# Refining a minibinder against a DUF4019 domain-containing protein

The target was a DUF4019 domain-containing protein from Alphaproteobacteria.

Target sequence: MAIDRRLMGCIAAALIWTPAALAAPSLLAPGVEREVVAGDGVTFAPTAVDEEGAIDRFAAYTMALAKRDYDAAYAMLRLSFQASNPRLEWEMNLRKRPALWADGQIRVIRASWYPDPAGQPAGLYAAFDFRGDRKDGTMDCGYVVVHRSAPGSDFTVVRTDASEVPPDLIEDGVPKADVLRQLPCYLGKGIATDF

Starting binder: MTEEQKKILEEIFKKSKEFKEQYEQLLKILSELSQKQLDFFEGLYSGGGSPGFFLLSEEEQKVLKEIYRELFEEEKKKKENQ

In silico complex, binder last:
């Protein structure tokens, strides 16, 4: 109750800038699957600060792409990725699919947490599997991985991938659930969706 | 698939049950996929296939992509020959 009234009390500032953050409720609705992948004997649970920071970076990155603000999106990538993926080449690959992120709802369907994974730079990783439904029936299916080196540091984007699922992919003879399980954003987490 | 690829694939499966499940499920349905589905999944797996891919070493990533590429090529040849 009091939280809502405080938000309404900040109407002018909140209304100007909060529309960009409005995807957060649909991104992390109660139905979002949450997973922690940790080493043997390691116990981890993300704090609200961990979740907010990781989700805010995911939202900022996807919004920058939706606005075609490629300078902002590229700046969010890990420096080692930038060194291996020059700005122009990276943008040219993204422009091959100009509709991606621009004309659909992007929903997080699973959030996975990897504290200090072996063989990787130290810190907290979060992977967000997402699904976007375009008006033409095409589905965007993919993920974004973000990483923070230490508490208090900003998350950066360290890996992304996305596929366009054409609306007629499922109509052939393979059962829909089995085909959906082969999509990276599902990975055996049966989201039963008729197309 | 070479013996070295098999060894590396087994190490990948130890790191991620999800990769093992993904691979095994694909094998179950591979012969039933239409040509359109084969083309789509071949493209999909050329990119690695899942968010956990970042946990793999550069060599493991390369080997896994090659294993999938060969798998789809073999299935396409079978369908051409019926």
């Amino acid at each position: 109750m009091a939280i809502d009234r405080r938000l309404m009390g900040c109407i002018a500032a909140a209304l100007i800038w909060t529309p960009a953050a409005l995807a957060a409720p649909s991104l992390l609705a109660p139905g979002v699957e949450r997973e922690v992948v940790a080493g043997d004997g390691v116990t981890f649970a993300p704090t609200a600060v961990d979740e907010e920071g990781a989700i805010d970076r995911f939202a900022a990155y996807t919004m920058a792409l939706a606005k075609r603000d490629y300078d902002a999106a590229y700046a969010m990538l890990r420096l080692s990725f930038q060194a291996s993926n020059p700005r122009l080449e990276w943008e040219m690959n993204l422009r091959k699919r100009p509709a991606l992120w621009a004309d659909g709802q992007i929903r997080v369907i699973r959030a996975s947490w990897y504290p200090d994974p072996a063989g990787q730079p130290a810190g907290l990783y979060a992977a967000f599997d997402f699904r976007g439904d375009r008006k033409d029936g095409t589905m965007d299916c993919g993920y974004v991985v973000v990483h923070r080196s230490a508490p208090g540091s900003d998350f950066t984007v360290v890996r992304t991938d996305a596929s366009e699922v054409p609306p007629d992919l499922i109509e052939d003879g393979v059962p829909k659930a089995d085909v959906l399980r082969q999509l990276p954003c599902y990975l055996g987490k049966g989201i039963a969706t008729d197309f | 698939m070479t013996e070295e690829q098999k060894k590396i694939l087994e190490e990948i499966f130890k790191k991620s049950k999800e990769f093992k499940e993904q691979y095994e499920q694909l094998l179950k349905i591979l012969s039933e996929l239409s040509q359109k589905q084969l083309d789509f999944f071949e493209g999909l797996y050329s990119g690695g296939g899942s968010p956990g891919f970042f946990l793999l070493s550069e060599e493991e990533q390369k080997v896994l992509k090659e294993i999938y590429r060969e798998l789809f090529e073999e299935e396409k040849k079978k369908k051409e020959n019926q």

Every structure and binding outcome here came from computational prediction rather than measurement.

## Helix 3 and the target's Leu169 region

In round 1, the binder carrying Q37R was predicted to be strongly disfavored relative to the starting design, the first template. The binder's Gln37, in helix 3, had rested against target Leu169 and hydrogen-bonded to its backbone. Arginine did both and also reached target Asp172, but the binder lost packing against target Asp168 and Ser163. The longer side chain may have displaced its neighbors.

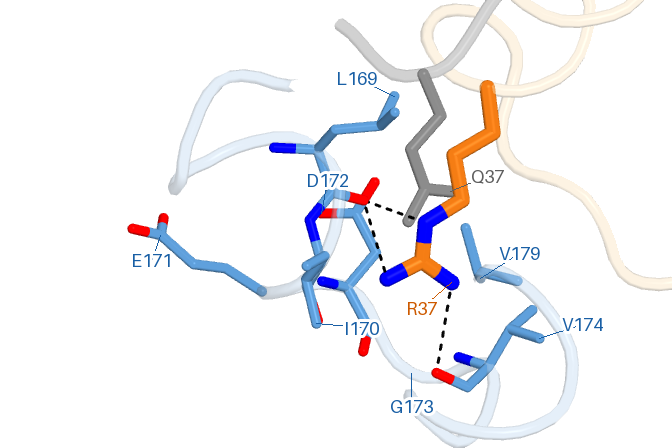
Q37R near target Leu169 and Asp172, with the old side chain gray, the new one orange and target residues blue. Each close-up shows one of several predicted models, with close polar atoms joined by dashes; the description keeps to bonds found in a majority of the models.

Round 2 combined K17P, Q22K and Q37R, and this variant was expected to bind far more weakly than the template. In binder helix 2, Lys22 found the backbone of target Leu183, while Pro17 made no steady contact. The binder's Leu33 slipped off target Val174. Arginine had already been costly alone, and proline may have strained the helix.

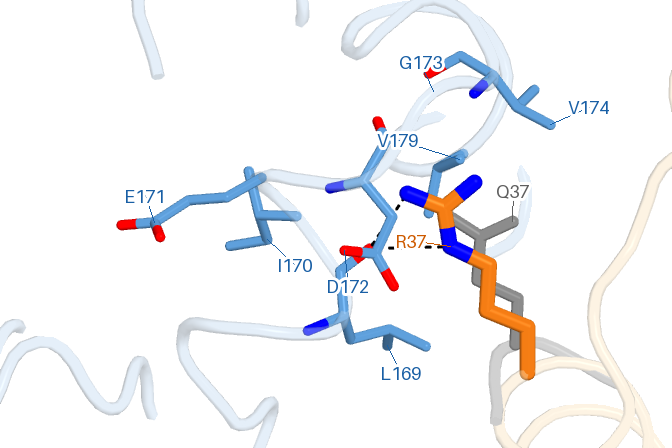
Q37R beside target Leu169 and Val179.

## Helix 2 and the loop after helix 3

In round 3, Q22E, Y45F, G49N and S50F were together likely neutral for binding. Removing the binder's Tyr45 hydroxyl cost a hydrogen bond to target Gln182, while Asn49 gained one to target Ser163, perhaps in compensation. Binder position 22 still only grazed the target, and position 50 kept its backbone bond to target Tyr143.

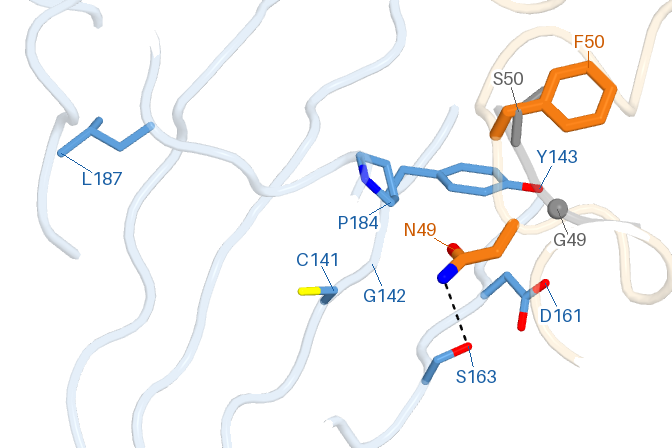
G49N and S50F near target Tyr143 and Ser163.

Round 4 tried Q22K alone and gave a stronger predicted hit, which became the template. Where glutamine had only brushed target Gln182, lysine bonded to that residue through its backbone and to the main chain of target Leu183 through its side chain. Its extra reach probably brought a hydrogen-bond donor to an available carbonyl.

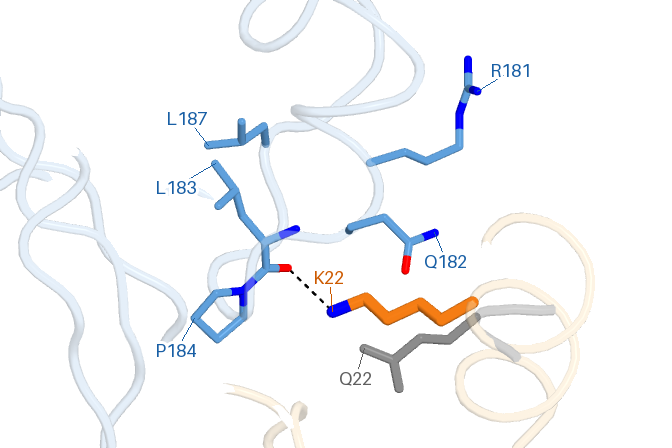
Q22K beside target Gln182 and Leu183.

Round 5's S50Q was predicted to be indistinguishable from the template and was not kept. Binder position 50 held target Tyr143 through its backbone, which may explain why serine, phenylalanine and glutamine all preserved that bond.

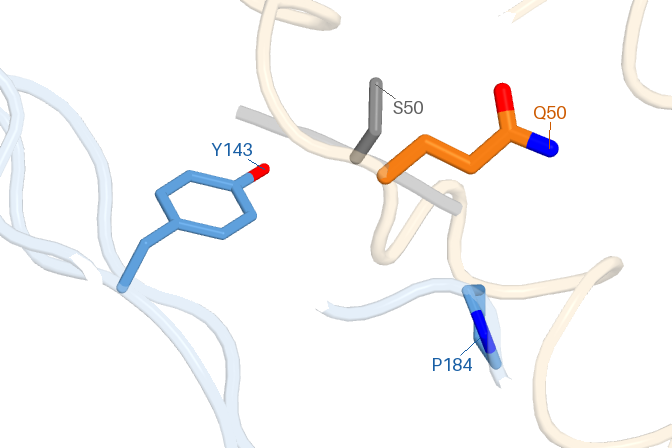
S50Q near target Tyr143 and Pro184.

## Along helix 3

For the binder carrying Q25H, Q37R and G47K in round 6, modelled association was strongly disfavored relative to the template. The binder's Gln25, Gln37 and Gly47 had contacted target Arg181, Leu169 and Arg159, respectively, but the variant could not be placed reliably. Its earlier showing made Q37R the main suspect.

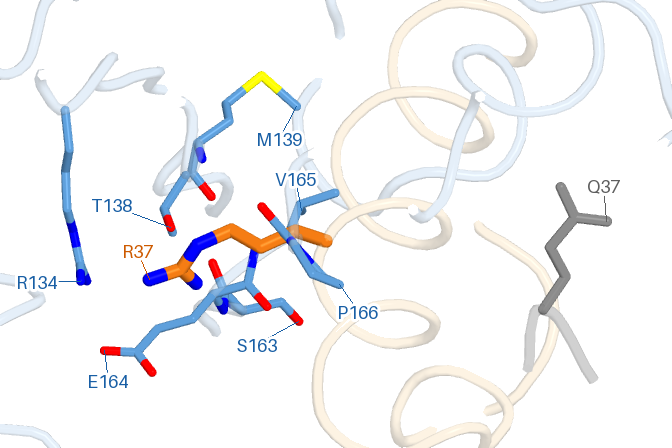
Q37R, overlaid on the earlier design's pose, near target Glu164 and Val165.

Round 7's variant, with L44T, G47K and S50Q, was expected to bind more tightly and became the template. The binder's Thr44 still sat against target Pro184, and Gln50 kept the loop's backbone bond. Lys47 exchanged glycine's backbone bond to target Arg159 for a salt bridge with target Asp161. That charge pairing was a plausible source of the gain, though G47K was not tested alone.

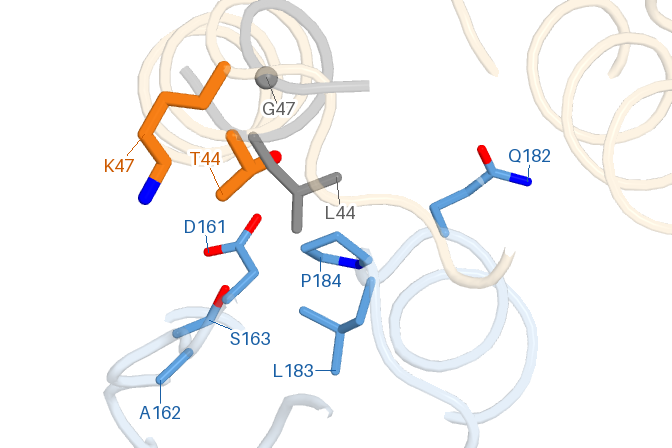
G47K and L44T near target Asp161 and Pro184.

In round 8, Q37R on the new template was likely very detrimental to binding. Glutamine's hold on target Leu169 gave way to an uncertain placement of the whole binder. The intervening gains had apparently not made arginine any easier to accommodate.

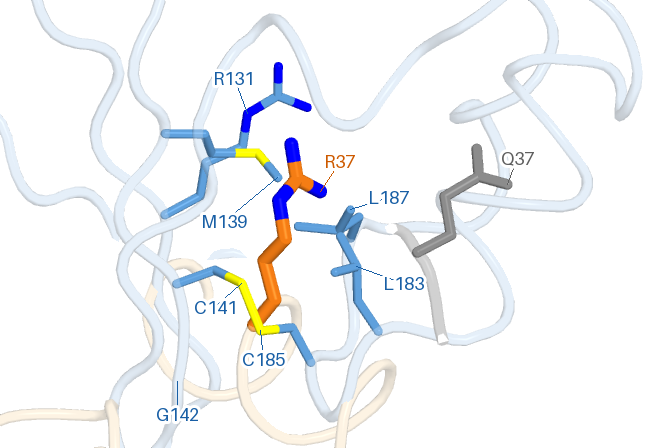
Q37R, overlaid on the earlier design's pose, near target Met139 and Leu183.

## Helix 2 and the target's Gln182 helix

Round 9 brought Q25H, G43K, Q50N and G52E, a stronger predicted hit that became the template. The binder's Gln25 had only skimmed the surface, whereas His25 hydrogen-bonded to target Asp178 and Gln182 and lay against Arg181. Binder Glu52 added packing against target Tyr114, Lys43 made no steady contact, and Asn50 lost the bond to target Tyr143. This round alone could not divide the credit.

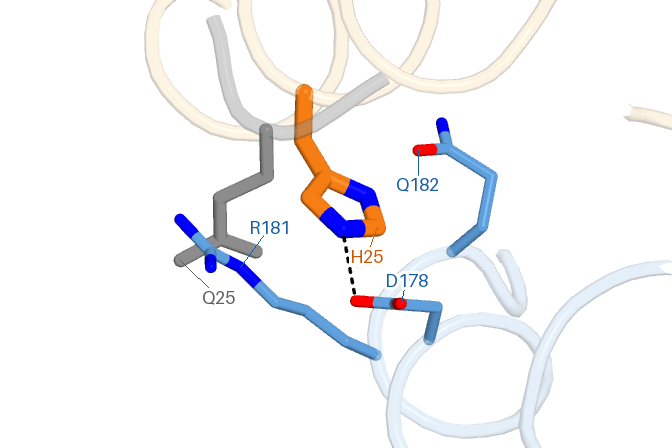
Q25H beside target Asp178, Arg181 and Gln182.

Round 10's I29H was predicted to bind more loosely than the template. The binder's Ile29 had covered target Asp178 and Gln182, but histidine reached only Asp178. Binder Leu33 and Gln37 also lost contacts with target Val174, suggesting that the branched hydrocarbon helped seat this whole region.

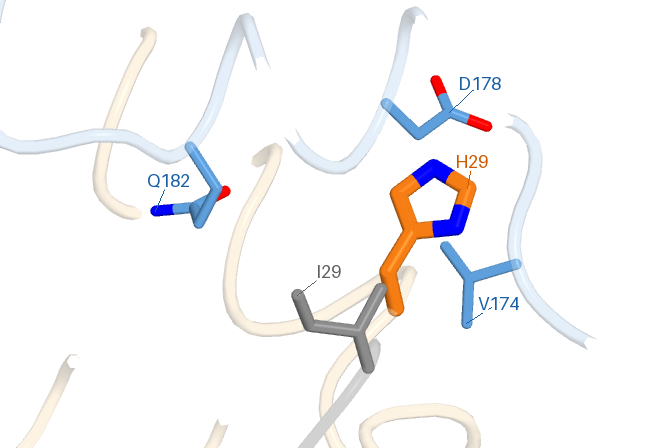
I29H near target Val174, Asp178 and Gln182.

With L26I, F40Y and E52N in round 11, computed association was disfavored relative to the template. The binder's Ile26 lacked leucine's backbone bond to target Gln182. Tyr40 gained a bond to the backbone of target Glu164 but left Val165, and Asn52 swapped packing against target Tyr114 for a hydrogen bond. The new polar contacts apparently did not repay those losses.

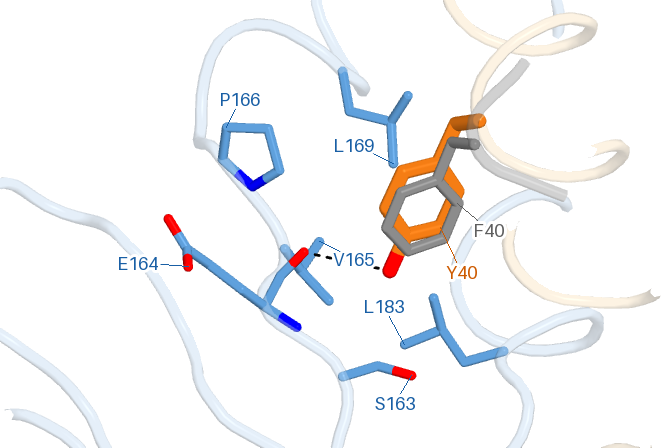
F40Y among target Glu164, Val165, Leu169 and Leu183.

Round 12's L26Q variant was expected to bind more weakly than the template. Glutamine still lay against target Gln182, now bonding through its side chain instead of its backbone, while the binder's distant Gly49 lost a bond to target Tyr143. These contacts did not clearly explain the decline.

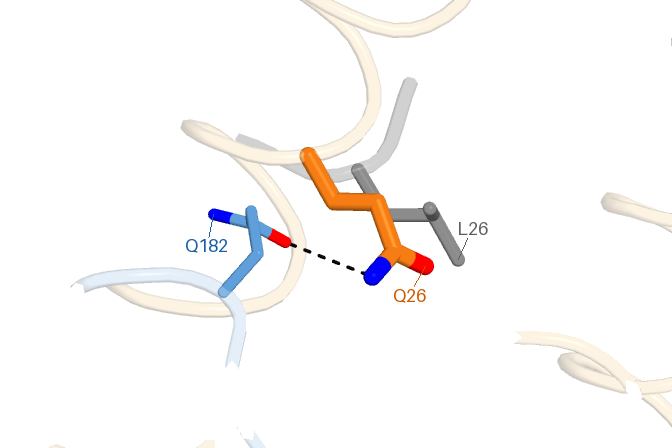
L26Q beside target Gln182.

## Polar side chains on helices 2 and 3

In round 13, Q35E, Q37K and Y45F were together likely detrimental to binding. The template's Gln37 bonded to the backbones of target Leu169, Asp172 and Val174. Lysine kept only the Leu169 bond, though it added a salt bridge to target Glu171. An amide both donates and accepts hydrogen bonds, which may suit this loop better than donor-only lysine or arginine. Binder Phe45 also lost tyrosine's bonds to target Gln182, so blame remained uncertain; Glu35 made no steady contact.

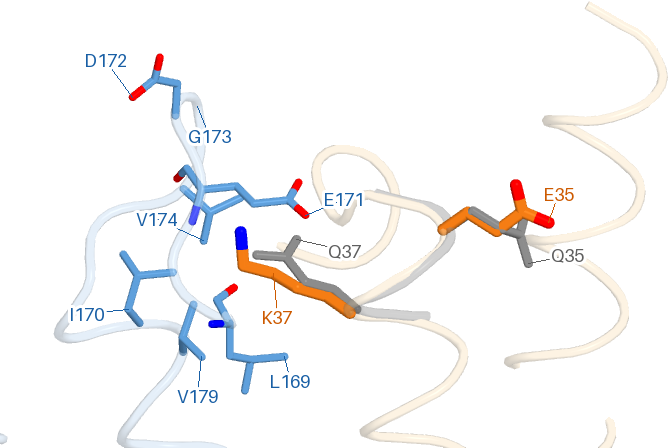
Q37K and Q35E, with target Leu169, Glu171 and Val174.

Round 14 combined K17P, E32K, K47A and E52G into a far weaker predicted hit. The binder's Ala47 kept a backbone bond to target Arg159 but lost lysine's links to Asp161 and Ala162, and Gly52 largely let go of target Tyr114. Binder positions 17 and 32 had little or no contact either way, although proline may have disrupted helix 2.

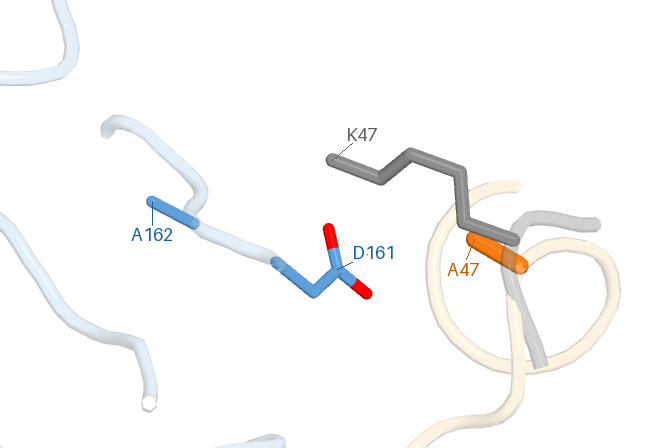
K47A beside target Asp161 and Ala162.

Round 15's reversion, H25Q, was predicted to be looser than the template. Glutamine merely grazed target Gln182, giving up histidine's hydrogen bonds and packing, and binder Lys22, Leu26 and Ile29 also lost contacts. This isolated the value of His25, whose ring probably helped settle helix 2 against the target.

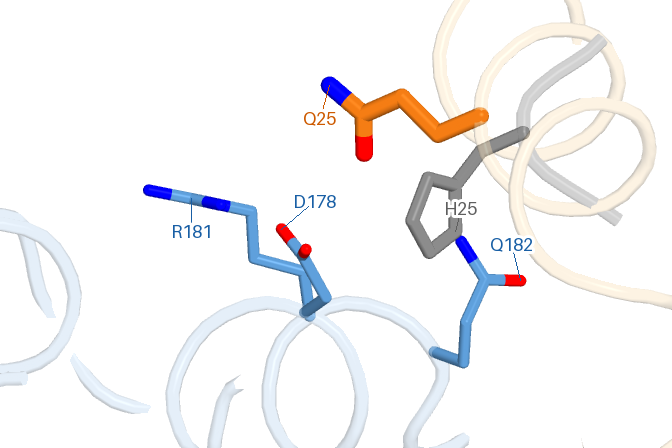
H25Q near target Asp178, Arg181 and Gln182.

## Packing positions from helix 2 to helix 4

For the binder carrying L26D, I29F, Q37M and F54Y in round 16, predicted association was strongly disfavored relative to the template. The substitutions altered the binder's packing face on helix 2, removed the Gln37 amide, and added a hydroxyl to Phe54, which had nestled among target Tyr114, Tyr125 and Val145. Without a trustworthy model of the complex, the cause stayed unresolved.

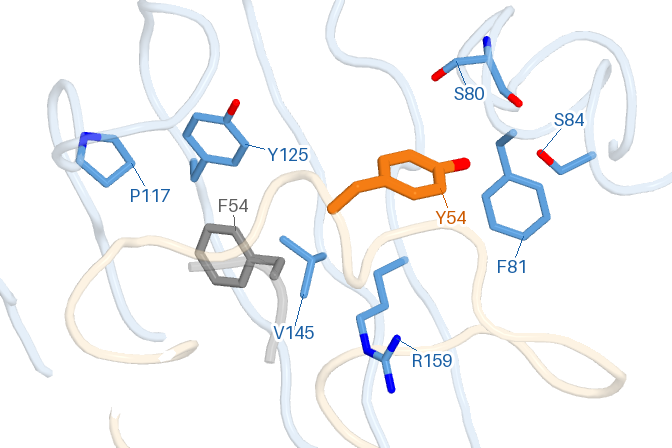
F54Y, overlaid on the earlier design's pose, near target Tyr125 and Val145.

Round 17's I29K variant was expected to bind more weakly than the template. Lysine formed a salt bridge with target Asp178 and touched Val174 but, like histidine before it, left Gln182. Nonpolar packing seemed to matter more here than a matching charge.

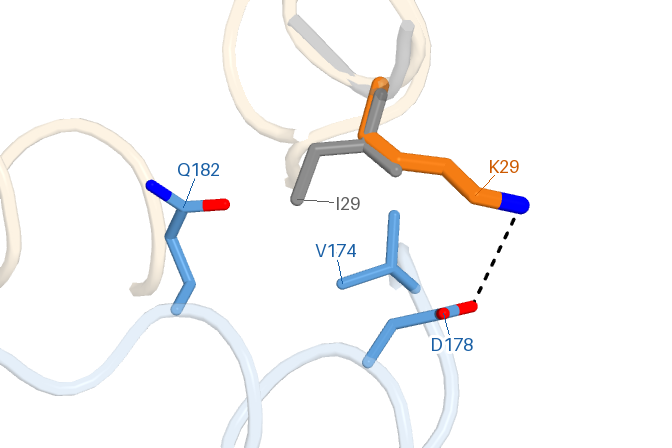
I29K near target Val174, Asp178 and Gln182.

In round 18, S34F, K47R, N50S and F53Y were together likely very detrimental to binding. The binder's Ser34 had hydrogen-bonded to target Asp172, Lys47 had paired with target Asp161, and Phe53 had leaned on target Arg159, while Asn50 hardly made contact. Phenylalanine cannot replace serine's hydroxyl, but the variant's placement was too uncertain to support any one explanation.

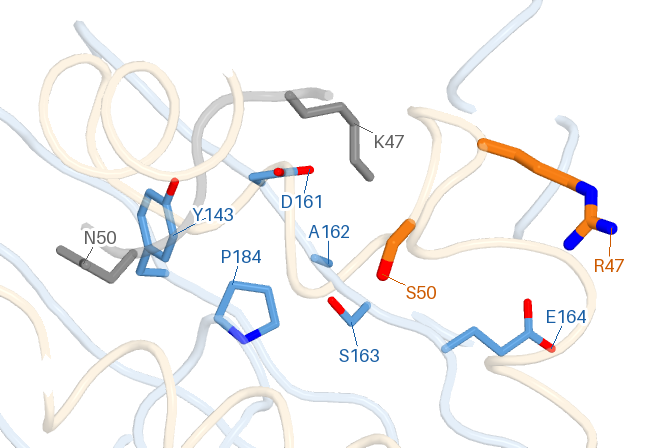
K47R and N50S, overlaid on the earlier design's pose, near target Tyr143 and Asp161.

## The whole interface

The best design was the round 9 template, predicted to bind far better than the start, with a confidently modelled interface. It carried Q22K, Q25H, G43K, L44T, G47K, S50N and G52E.

Final binder: MTEEQKKILEEIFKKSKEFKEKYEHLLKILSELSQKQLDFFEKTYSKGGNPEFFLLSEEEQKVLKEIYRELFEEEKKKKENQ

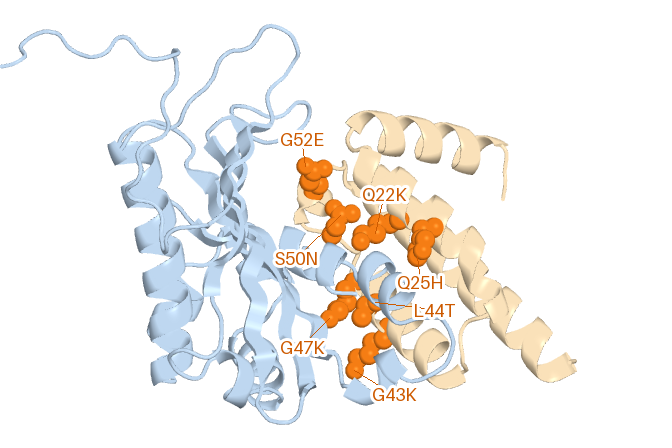
The final complex, with the target pale blue, the binder pale orange and side chains that differ from the start as orange spheres.

Against the target's Asp178 to Leu183 stretch, the predictions favored a binder with a long hydrogen-bond donor at Lys22, a polar ring at His25, and aliphatic side chains at Leu26 and Ile29. On binder helix 3, they favored a neutral amide at Gln37 for the target's loop backbone.

With less certainty, because these positions changed only in groups, they favored binder Phe40 against target Val165, Leu169 and Leu183, a Tyr45 hydroxyl for target Gln182, and Lys47 opposite target Asp161. The same caution applied to binder Glu52, Phe53 and Phe54, which covered the target's Tyr114 and Arg159 patch. Binder position 50 appeared tolerant.

The predictions argued against arginine at binder position 37 above all, and against polar or charged replacements at 26 and 29, even when these offered a new hydrogen bond or salt bridge.